Substitutions in a minibinder against an amino acid ABC transporter ATP-binding protein

The target is an amino acid ABC transporter ATP-binding protein from Pseudomonadota, or possibly one domain of it.

Target sequence: MKTGIEVRDLAASYGEGRKQVSVFTDLTFKIGLGEIAMVIGPSGAGKSTLLNAVAGMHPLDSGSVVLAVDHPNGGIQHTPDQGLKPRDRRRVGIAYQKPNLWSHLNVRENLLHPQRWLLGRPRREARERADALLEAMGVSEYANAPVTDLSGGQAQRVGILRSLALEPDVLLLDEVTASQDPQNAQLVFELLRDYVQRTQCTVLTISHDMGFVERIADQVLFLADGRLRNGGPPKSVFRGETDPEIAAFVQGENAA

Starting binder sequence: GKLYLAEIRKGDNLYTVLYDPDTDLAYVRTTDKDGNVTLKKRDTEFYTDIFMEALQHFMINPQ

Structure prediction before any mutation:
Amino acid sequence: MKTGIEVRDLAASYGEGRKQVSVFTDLTFKIGLGEIAMVIGPSGAGKSTLLNAVAGMHPLDSGSVVLAVDHPNGGIQHTPDQGLKPRDRRRVGIAYQKPNLWSHLNVRENLLHPQRWLLGRPRREARERADALLEAMGVSEYANAPVTDLSGGQAQRVGILRSLALEPDVLLLDEVTASQDPQNAQLVFELLRDYVQRTQCTVLTISHDMGFVERIADQVLFLADGRLRNGGPPKSVFRGETDPEIAAFVQGENAA
Amino acid sequence: GKLYLAEIRKGDNLYTVLYDPDTDLAYVRTTDKDGNVTLKKRDTEFYTDIFMEALQHFMINPQ
Repeated sequence: MKTGIEVRDLAASYGEGRKQVSVFTDLTFKIGLGEIAMVIGPSGAGKSTLLNAVAGMHPLDSGSVVLAVDHPNGGIQHTPDQGLKPRDRRRVGIAYQKPNLWSHLNVRENLLHPQRWLLGRPRREARERADALLEAMGVSEYANAPVTDLSGGQAQRVGILRSLALEPDVLLLDEVTASQDPQNAQLVFELLRDYVQRTQCTVLTISHDMGFVERIADQVLFLADGRLRNGGPPKSVFRGETDPEIAAFVQGENAA
Repeated sequence: GKLYLAEIRKGDNLYTVLYDPDTDLAYVRTTDKDGNVTLKKRDTEFYTDIFMEALQHFMINPQ
């Protein structure tokens, strides 16, 4: 079995010295290569901190993270003593609920220029890929528009597309369907699944949308009380054939 | 003129990433602790790495 992400003995916190507040300690888990893992759990459990620590955006107190472990392009390790190199960072895509787009660039340019700057891709190729991504996500009509014309949901989708345009080997997603109606959530799902299947990209994502979890995840991880537990595949979780606490959590989120 | 894209502080220096759409060239502007400014094209391994790091931080900056 091939591994996409491996985390060993991970600890993370906020503050320093006597003001240090631990979020979790000693987290160890694996995500299969080319699989989509979903992190669920109660508010305040540290899900975003976990995602950022894995991404190399939050300092590690201890442990190690290896991204793209068995990926054909080779693994990327980071530890408390050694962060991600810039050339490795480009292989790690991250999308947040509210993307940071360049307001003085139009929608197409926000997808096109990073490919040129970070990948060295020729302008014609970068434009072609940008336009194909915009079409796949139903936002082609905004290609020449300022990003300030986008709704929150449209900006969210453009942020995902900018990450995908760089052809990452690992993709880290924080609440990226939170504002999407079912049709647009389906477009996000289809694009992600197709990309993962073609590239063996490994995905770690956070979502409170249990429909999205059920439809897209290969593996469900539960973060609570400073511990991470494997809930197994979505079918087991949604049929209640998993850890009883995880099953109860999912049932409560569906009722809400 | 040159468009501001991103910045990153490393040690005592502030590195500002700029793009000139008229010439399609990218630059790194260095401002030291004394306010002295140097402008270099993105053409060495060091400035390429700074350019990439600053852009990546801007694009993926958590909110």

All structures and effects described here are predictions from a structural model, plausible but untested by experiment.

1. The first variant applies D24S/E53H/Q56Y to the starting binder. Its D24 forms salt bridges with target R116 and R123, E53 grazes target P86, and Q56 hydrogen-bonds to the P86 backbone while resting against target R89. The variant comes out far behind in the prediction. It has no reliable pose; losing the charge pairing at position 24 may contribute, but the substitutions cannot be separated.

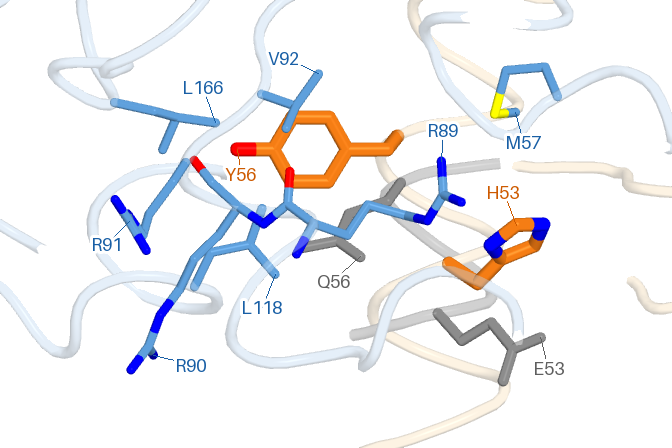
Binder Q56Y and E53H near target R89, R90 and L118, with old side chains gray, new ones orange and target residues blue. Here and below, any dashes link polar atoms that lie close in one sampled model; the discussion ignores those that don't recur across predictions.

2. F58S alters a binder helix residue that lies against target N100, L101 and W102 and hydrogen-bonds to N100 through its backbone. The modelled interaction gets weaker. The binder shifts, S58 meets target Y96 instead, and binder L5 loses its backbone hydrogen bond to W102. Although some contacts form elsewhere, the phenyl ring seems to help seat the binder.

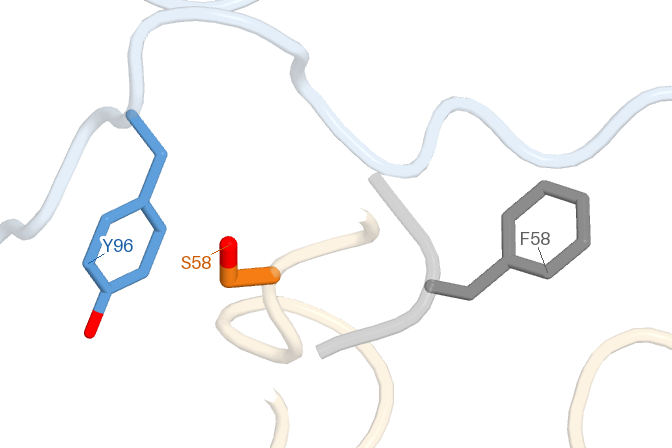
Binder F58S beside target Y96, with the old binder laid onto the new pose.

3. In the binder's first strand, L5F replaces a leucine that touches target W102 and W117 and makes a backbone hydrogen bond to W102. This is predicted to diminish binding. F5 keeps its hold on W102 and reaches target L105 and H113, but leaves W117, suggesting that the larger ring fits less well beside the tryptophans.

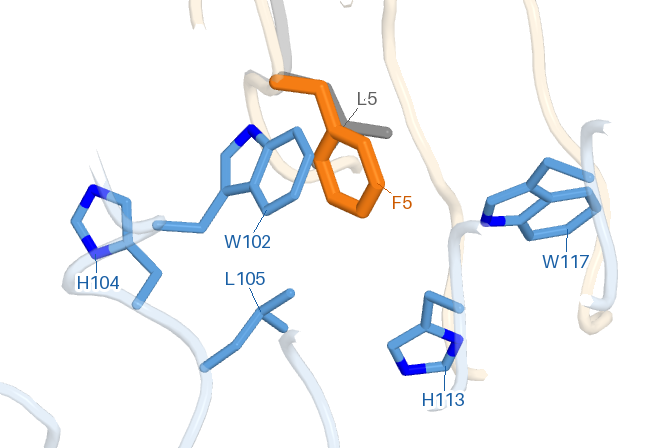
Binder L5F among target W102, L105, H113 and W117.

4. I60G removes a side chain at the end of the binder helix that contacts target M57 and I94. The variant comes out ahead in the prediction and becomes the current lead. G60 makes a backbone hydrogen bond to target Y96, and binder Q63 pairs backbone to backbone with target K98. Glycine's flexibility probably lets the tail reach these partners, outweighing the lost hydrophobic contact.

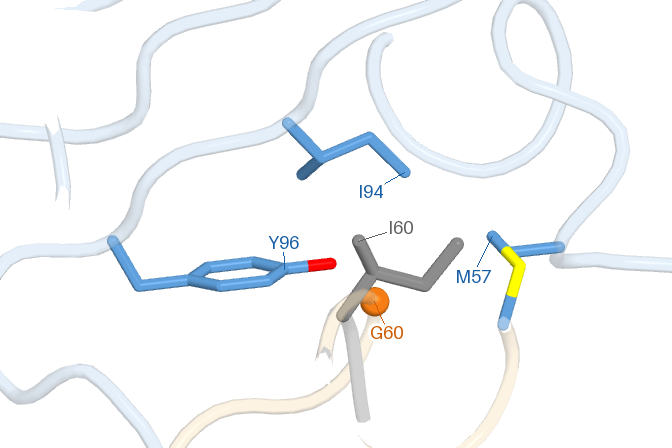
Binder I60G with target M57, I94 and Y96.

5. P62V changes a proline in the binder's tail that rests on target Y96. The substitution is predicted to weaken binding. Valine still touches Y96, but binder Q63 loses its backbone bond to target K98, and binder M52 parts from target R87. Proline's constrained backbone may hold the tail in position for K98.

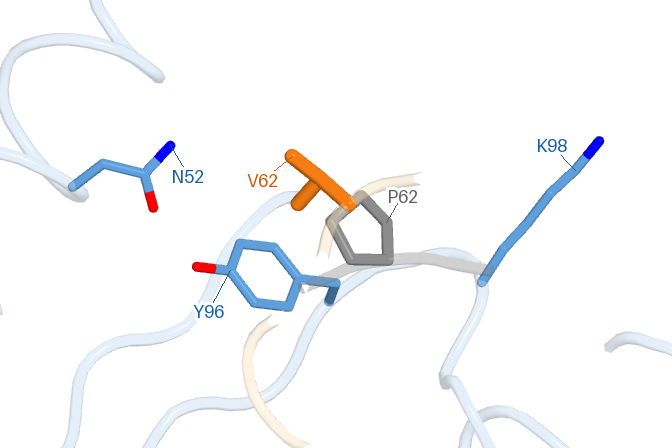
Binder P62V near target N52, Y96 and K98.

6. Before F58L/M59F/N61P, binder F58 covers target N100 to W102, M59 sits among target W102, P114 and R162, and N61 only brushes target M57, Y96 and N100. With these substitutions, the modelled interaction gets much weaker. L58 lacks the L101 contact and F59 the P114 contact, while P61 meets target N52 and Y96. The backbone bonds of binder G60 and Q63 disappear, so a distorted tail may compound poorer helix packing.

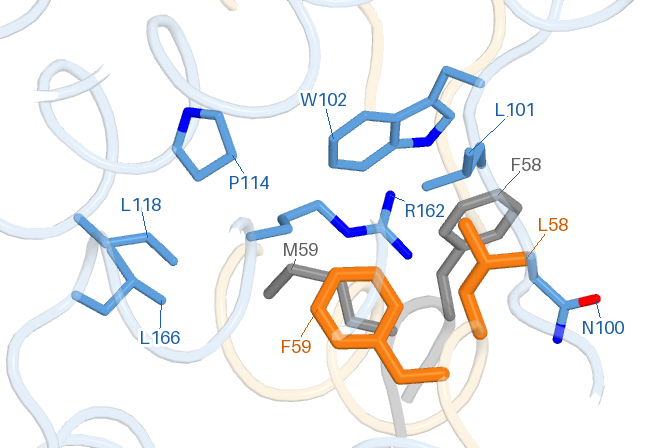
Binder M59F and F58L among target N100, L101, W102, P114 and R162.

7. Q56W/F58L/N61K again replaces binder F58 and the lightly engaged N61, along with Q56, which bonds to the target P86 backbone and touches R89 and L118. It is predicted to diminish binding sharply. W56 trades the P86 bond for bonds to the backbones of target R89 and V92, and K61 touches target M57. L58 loses target L101 and the N100 bond, and binder M52 leaves P86 and R87; the gains apparently cannot repay these losses.

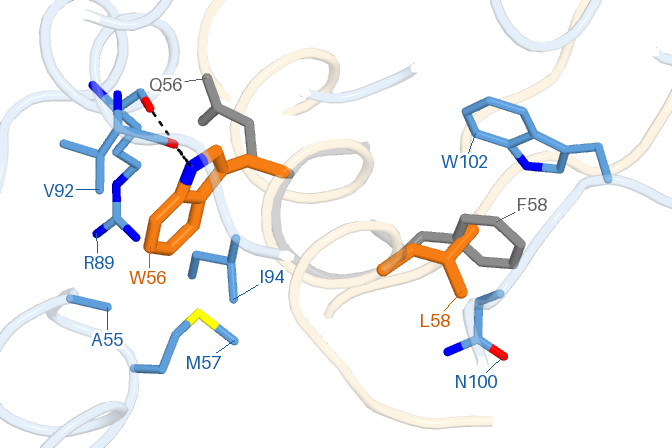
Binder Q56W and F58L with target M57, R89, V92, N100 and W102.

8. L5T/F58M/M59W changes binder residues that all engage target W102, L5 through its backbone and the others through their side chains. This variant falls far behind the current lead in the prediction. The model cannot place it with confidence, so its contacts are unknown. Reshaping several sides of the W102 site at once may be too disruptive.

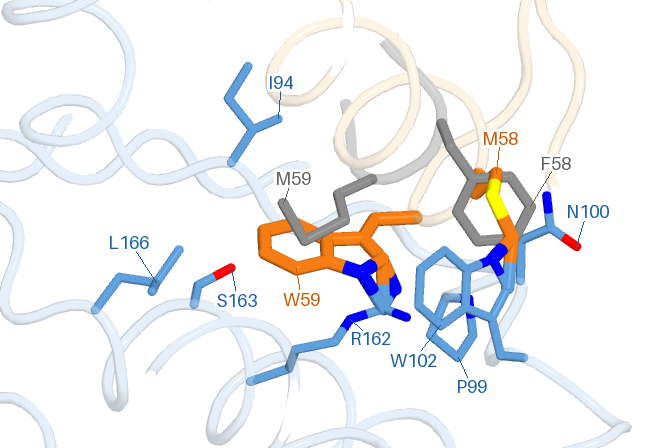
Binder M59W and F58M near target N100, W102, R162 and L166.

9. Y19W enlarges an aromatic residue in the binder's second strand that lies against target H113 and W117. It is predicted to boost binding and joins I60G in the current lead. W19 keeps the same partners, and its broader ring plausibly covers them more fully. Elsewhere, binder M59 exchanges target P114 for L166, and binder L55 loses contact with target W102.

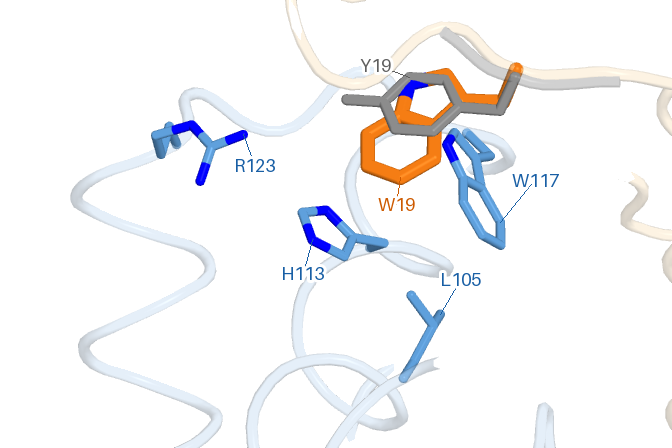
Binder Y19W with target L105, H113, W117 and R123.

10. Y4I replaces a binder strand residue whose backbone hydrogen-bonds to target H104. Predicted binding is essentially unchanged, and the current lead keeps tyrosine. I4 only skims H104, without the bond, which suggests that neither this bond nor the tyrosine ring contributes much.

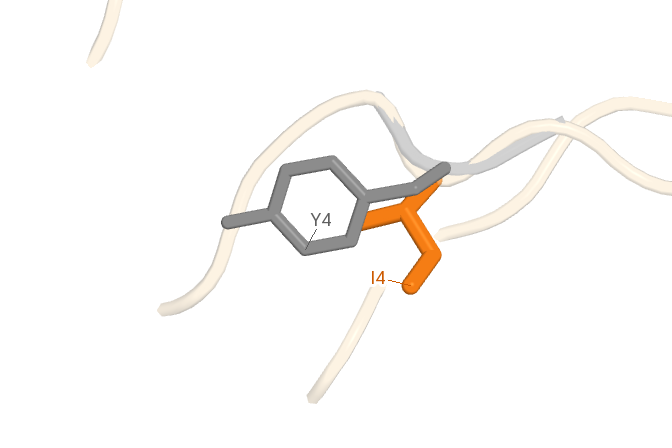
Binder Y4I, with no target residue close enough to be drawn.

11. L55K puts lysine in the binder helix where leucine contacts target W117 and L118. The modelled interaction gets far weaker. No dependable pose emerges, probably because burying a charge against these hydrophobic residues is costly, particularly on a surface already rich in arginine.

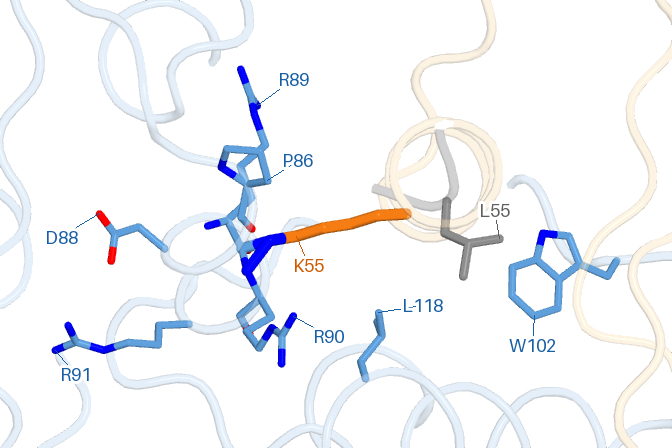
Binder L55K near target R89, R90, W102 and L118.

12. N61Y introduces an aromatic ring into the binder's tail, where asparagine makes only glancing contact with target M57, Y96 and N100. The variant comes out behind in the prediction. Y61 settles against M57 and nothing else visibly changes, so the contacts do not explain the result.

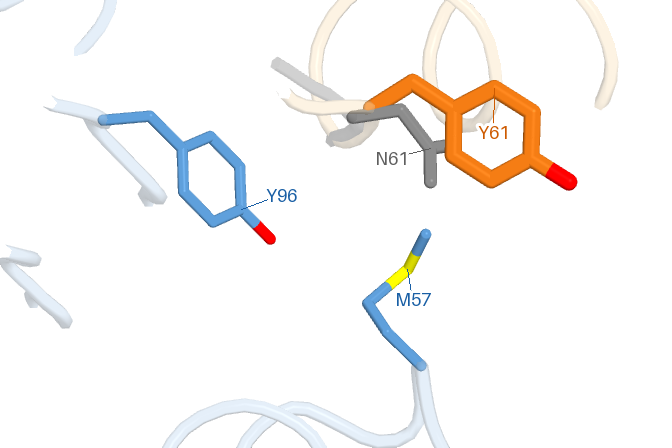
Binder N61Y beside target M57 and Y96.

13. L5D places an acid at the binder position that touches target W117 and bonds through its backbone to W102. This is predicted to weaken binding greatly, and the binder's placement becomes uncertain. Aspartate would likely shed water with little compensation beside the tryptophans. Together with L5F, this points to a need for a nonpolar side chain of moderate size.

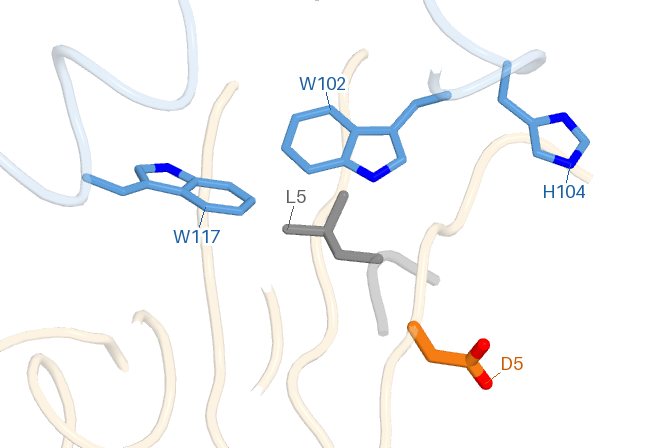
Binder L5D with target W102, H104 and W117.

14. F58I exchanges the binder ring that spans target N100, L101 and W102 for a branched aliphatic group. The prediction puts this variant far behind. I58 still touches N100 and W102 but loses L101 and the backbone bond to N100. Since serine and leucine also miss L101, phenylalanine's reach and flat shape seem to matter more than hydrophobicity alone.

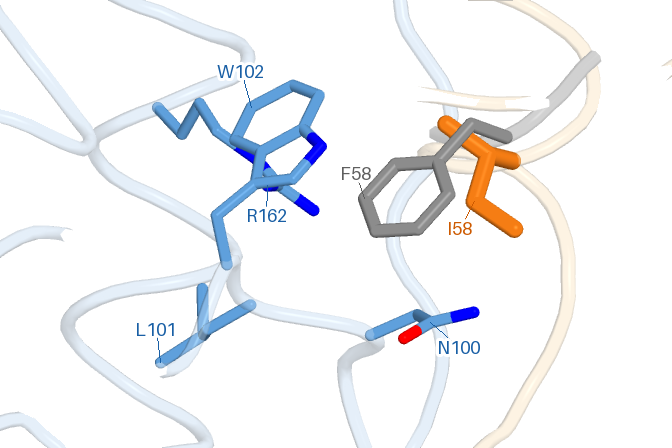
Binder F58I among target N100, L101, W102 and R162.

15. A26Q/L55V/N61T alters binder A26, which has no steady target contact, L55, which leans on target W117 and L118, and N61, which grazes target M57, Y96 and N100. The combination is predicted to strengthen binding, and all three substitutions enter the current lead. Q26 reaches W117, V55 adds target W102 to leucine's contacts, and T61 remains peripheral. Fuller enclosure of the tryptophans is a plausible cause, though no single substitution can be credited.

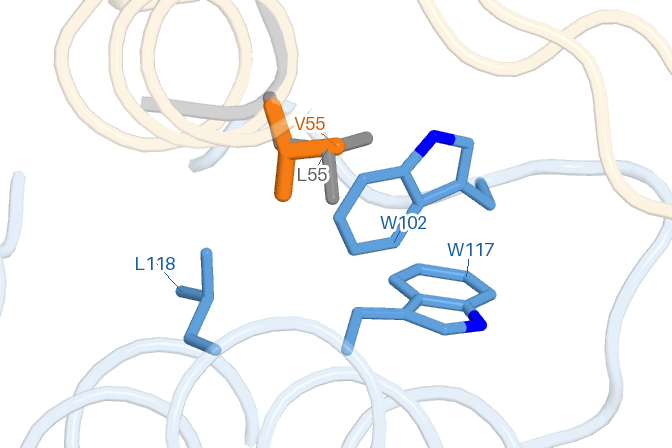
Binder L55V with target W102, W117 and L118.

16. L5I/E45F/M59Y replaces binder L5, next to target W117, E45, at the edge of target R87, and M59, nestled among target W102, P114, L118 and R162. The modelled interaction becomes much weaker. I5 touches both tryptophans and F45 lies against R87, while Y59 gives up P114 and L118 for L166. A rigid ring may suit this site less than flexible methionine, but the other substitutions could share the blame.

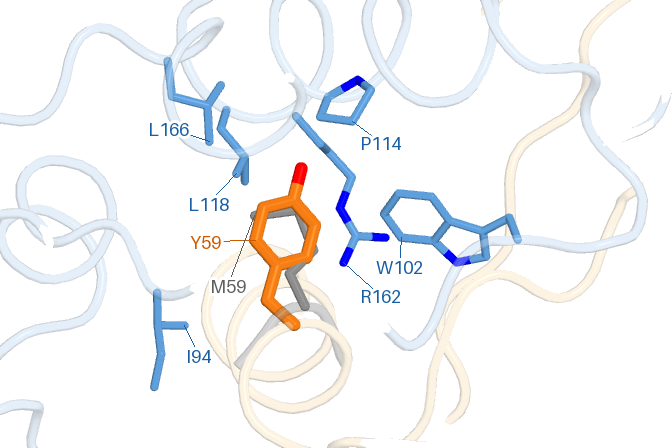
Binder M59Y among target W102, P114, L118, R162 and L166.

17. L3H/M52R/Q56T changes binder L3, which contacts target H104, M52, which contacts target P86 and L118, and Q56, which hydrogen-bonds to the P86 backbone. The set is predicted to diminish binding. H3 retains H104, but R52 and T56 both lose P86, and binder Y4 loses its bond to H104. R52 also sits close to target R90, so charge repulsion may add to the cost.

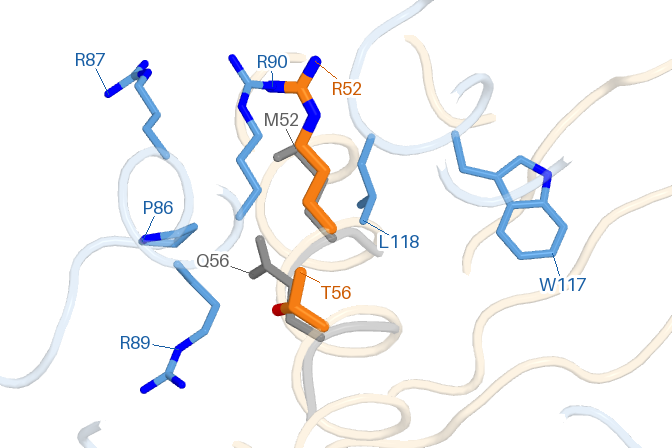
Binder Q56T and M52R near target P86, R89, R90 and L118.

The best design overall is variant 15, which carries Y19W/A26Q/L55V/I60G/N61T. It comes out far ahead of the starting binder in the prediction, with a confidently modelled interface.

Final binder sequence: GKLYLAEIRKGDNLYTVLWDPDTDLQYVRTTDKDGNVTLKKRDTEFYTDIFMEAVQHFMGTPQ

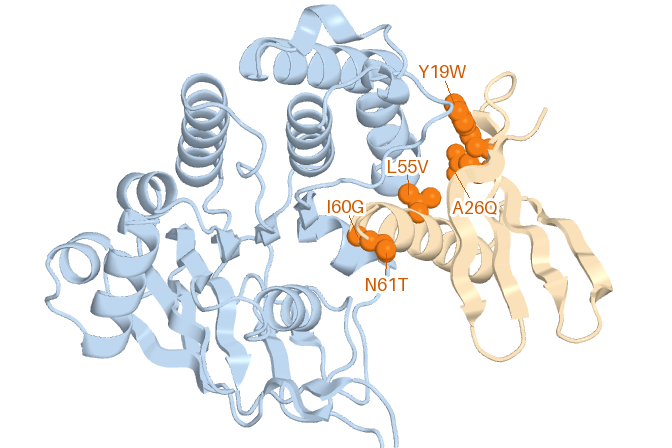
The final complex, with the target pale blue, the binder pale orange and side chains that differ from the start as orange spheres.

The predictions favor a binder that surrounds target W102, W117 and L118 with well-fitted, mostly nonpolar side chains. On the binder, this means leucine at position 5, tryptophan at 19, valine or leucine at 55 and phenylalanine at 58, supported by F51, M52 and Q26. Methionine appears preferable at 59, although its aromatic replacements occur only alongside other substitutions.

Around this core, the favored design pairs binder D24 and D49 with target R116 and R87, and bonds binder Q56 to the target P86 backbone. At the binder's C-terminal end, the predictions prefer glycine at 60 and proline at 62, which appear to position the backbone for hydrogen bonds to target Y96 and K98. They disfavor aspartate or phenylalanine at binder position 5, lysine at 55, loss of the ring at 58, tyrosine at 61 and, less certainly, positive charge near target R90.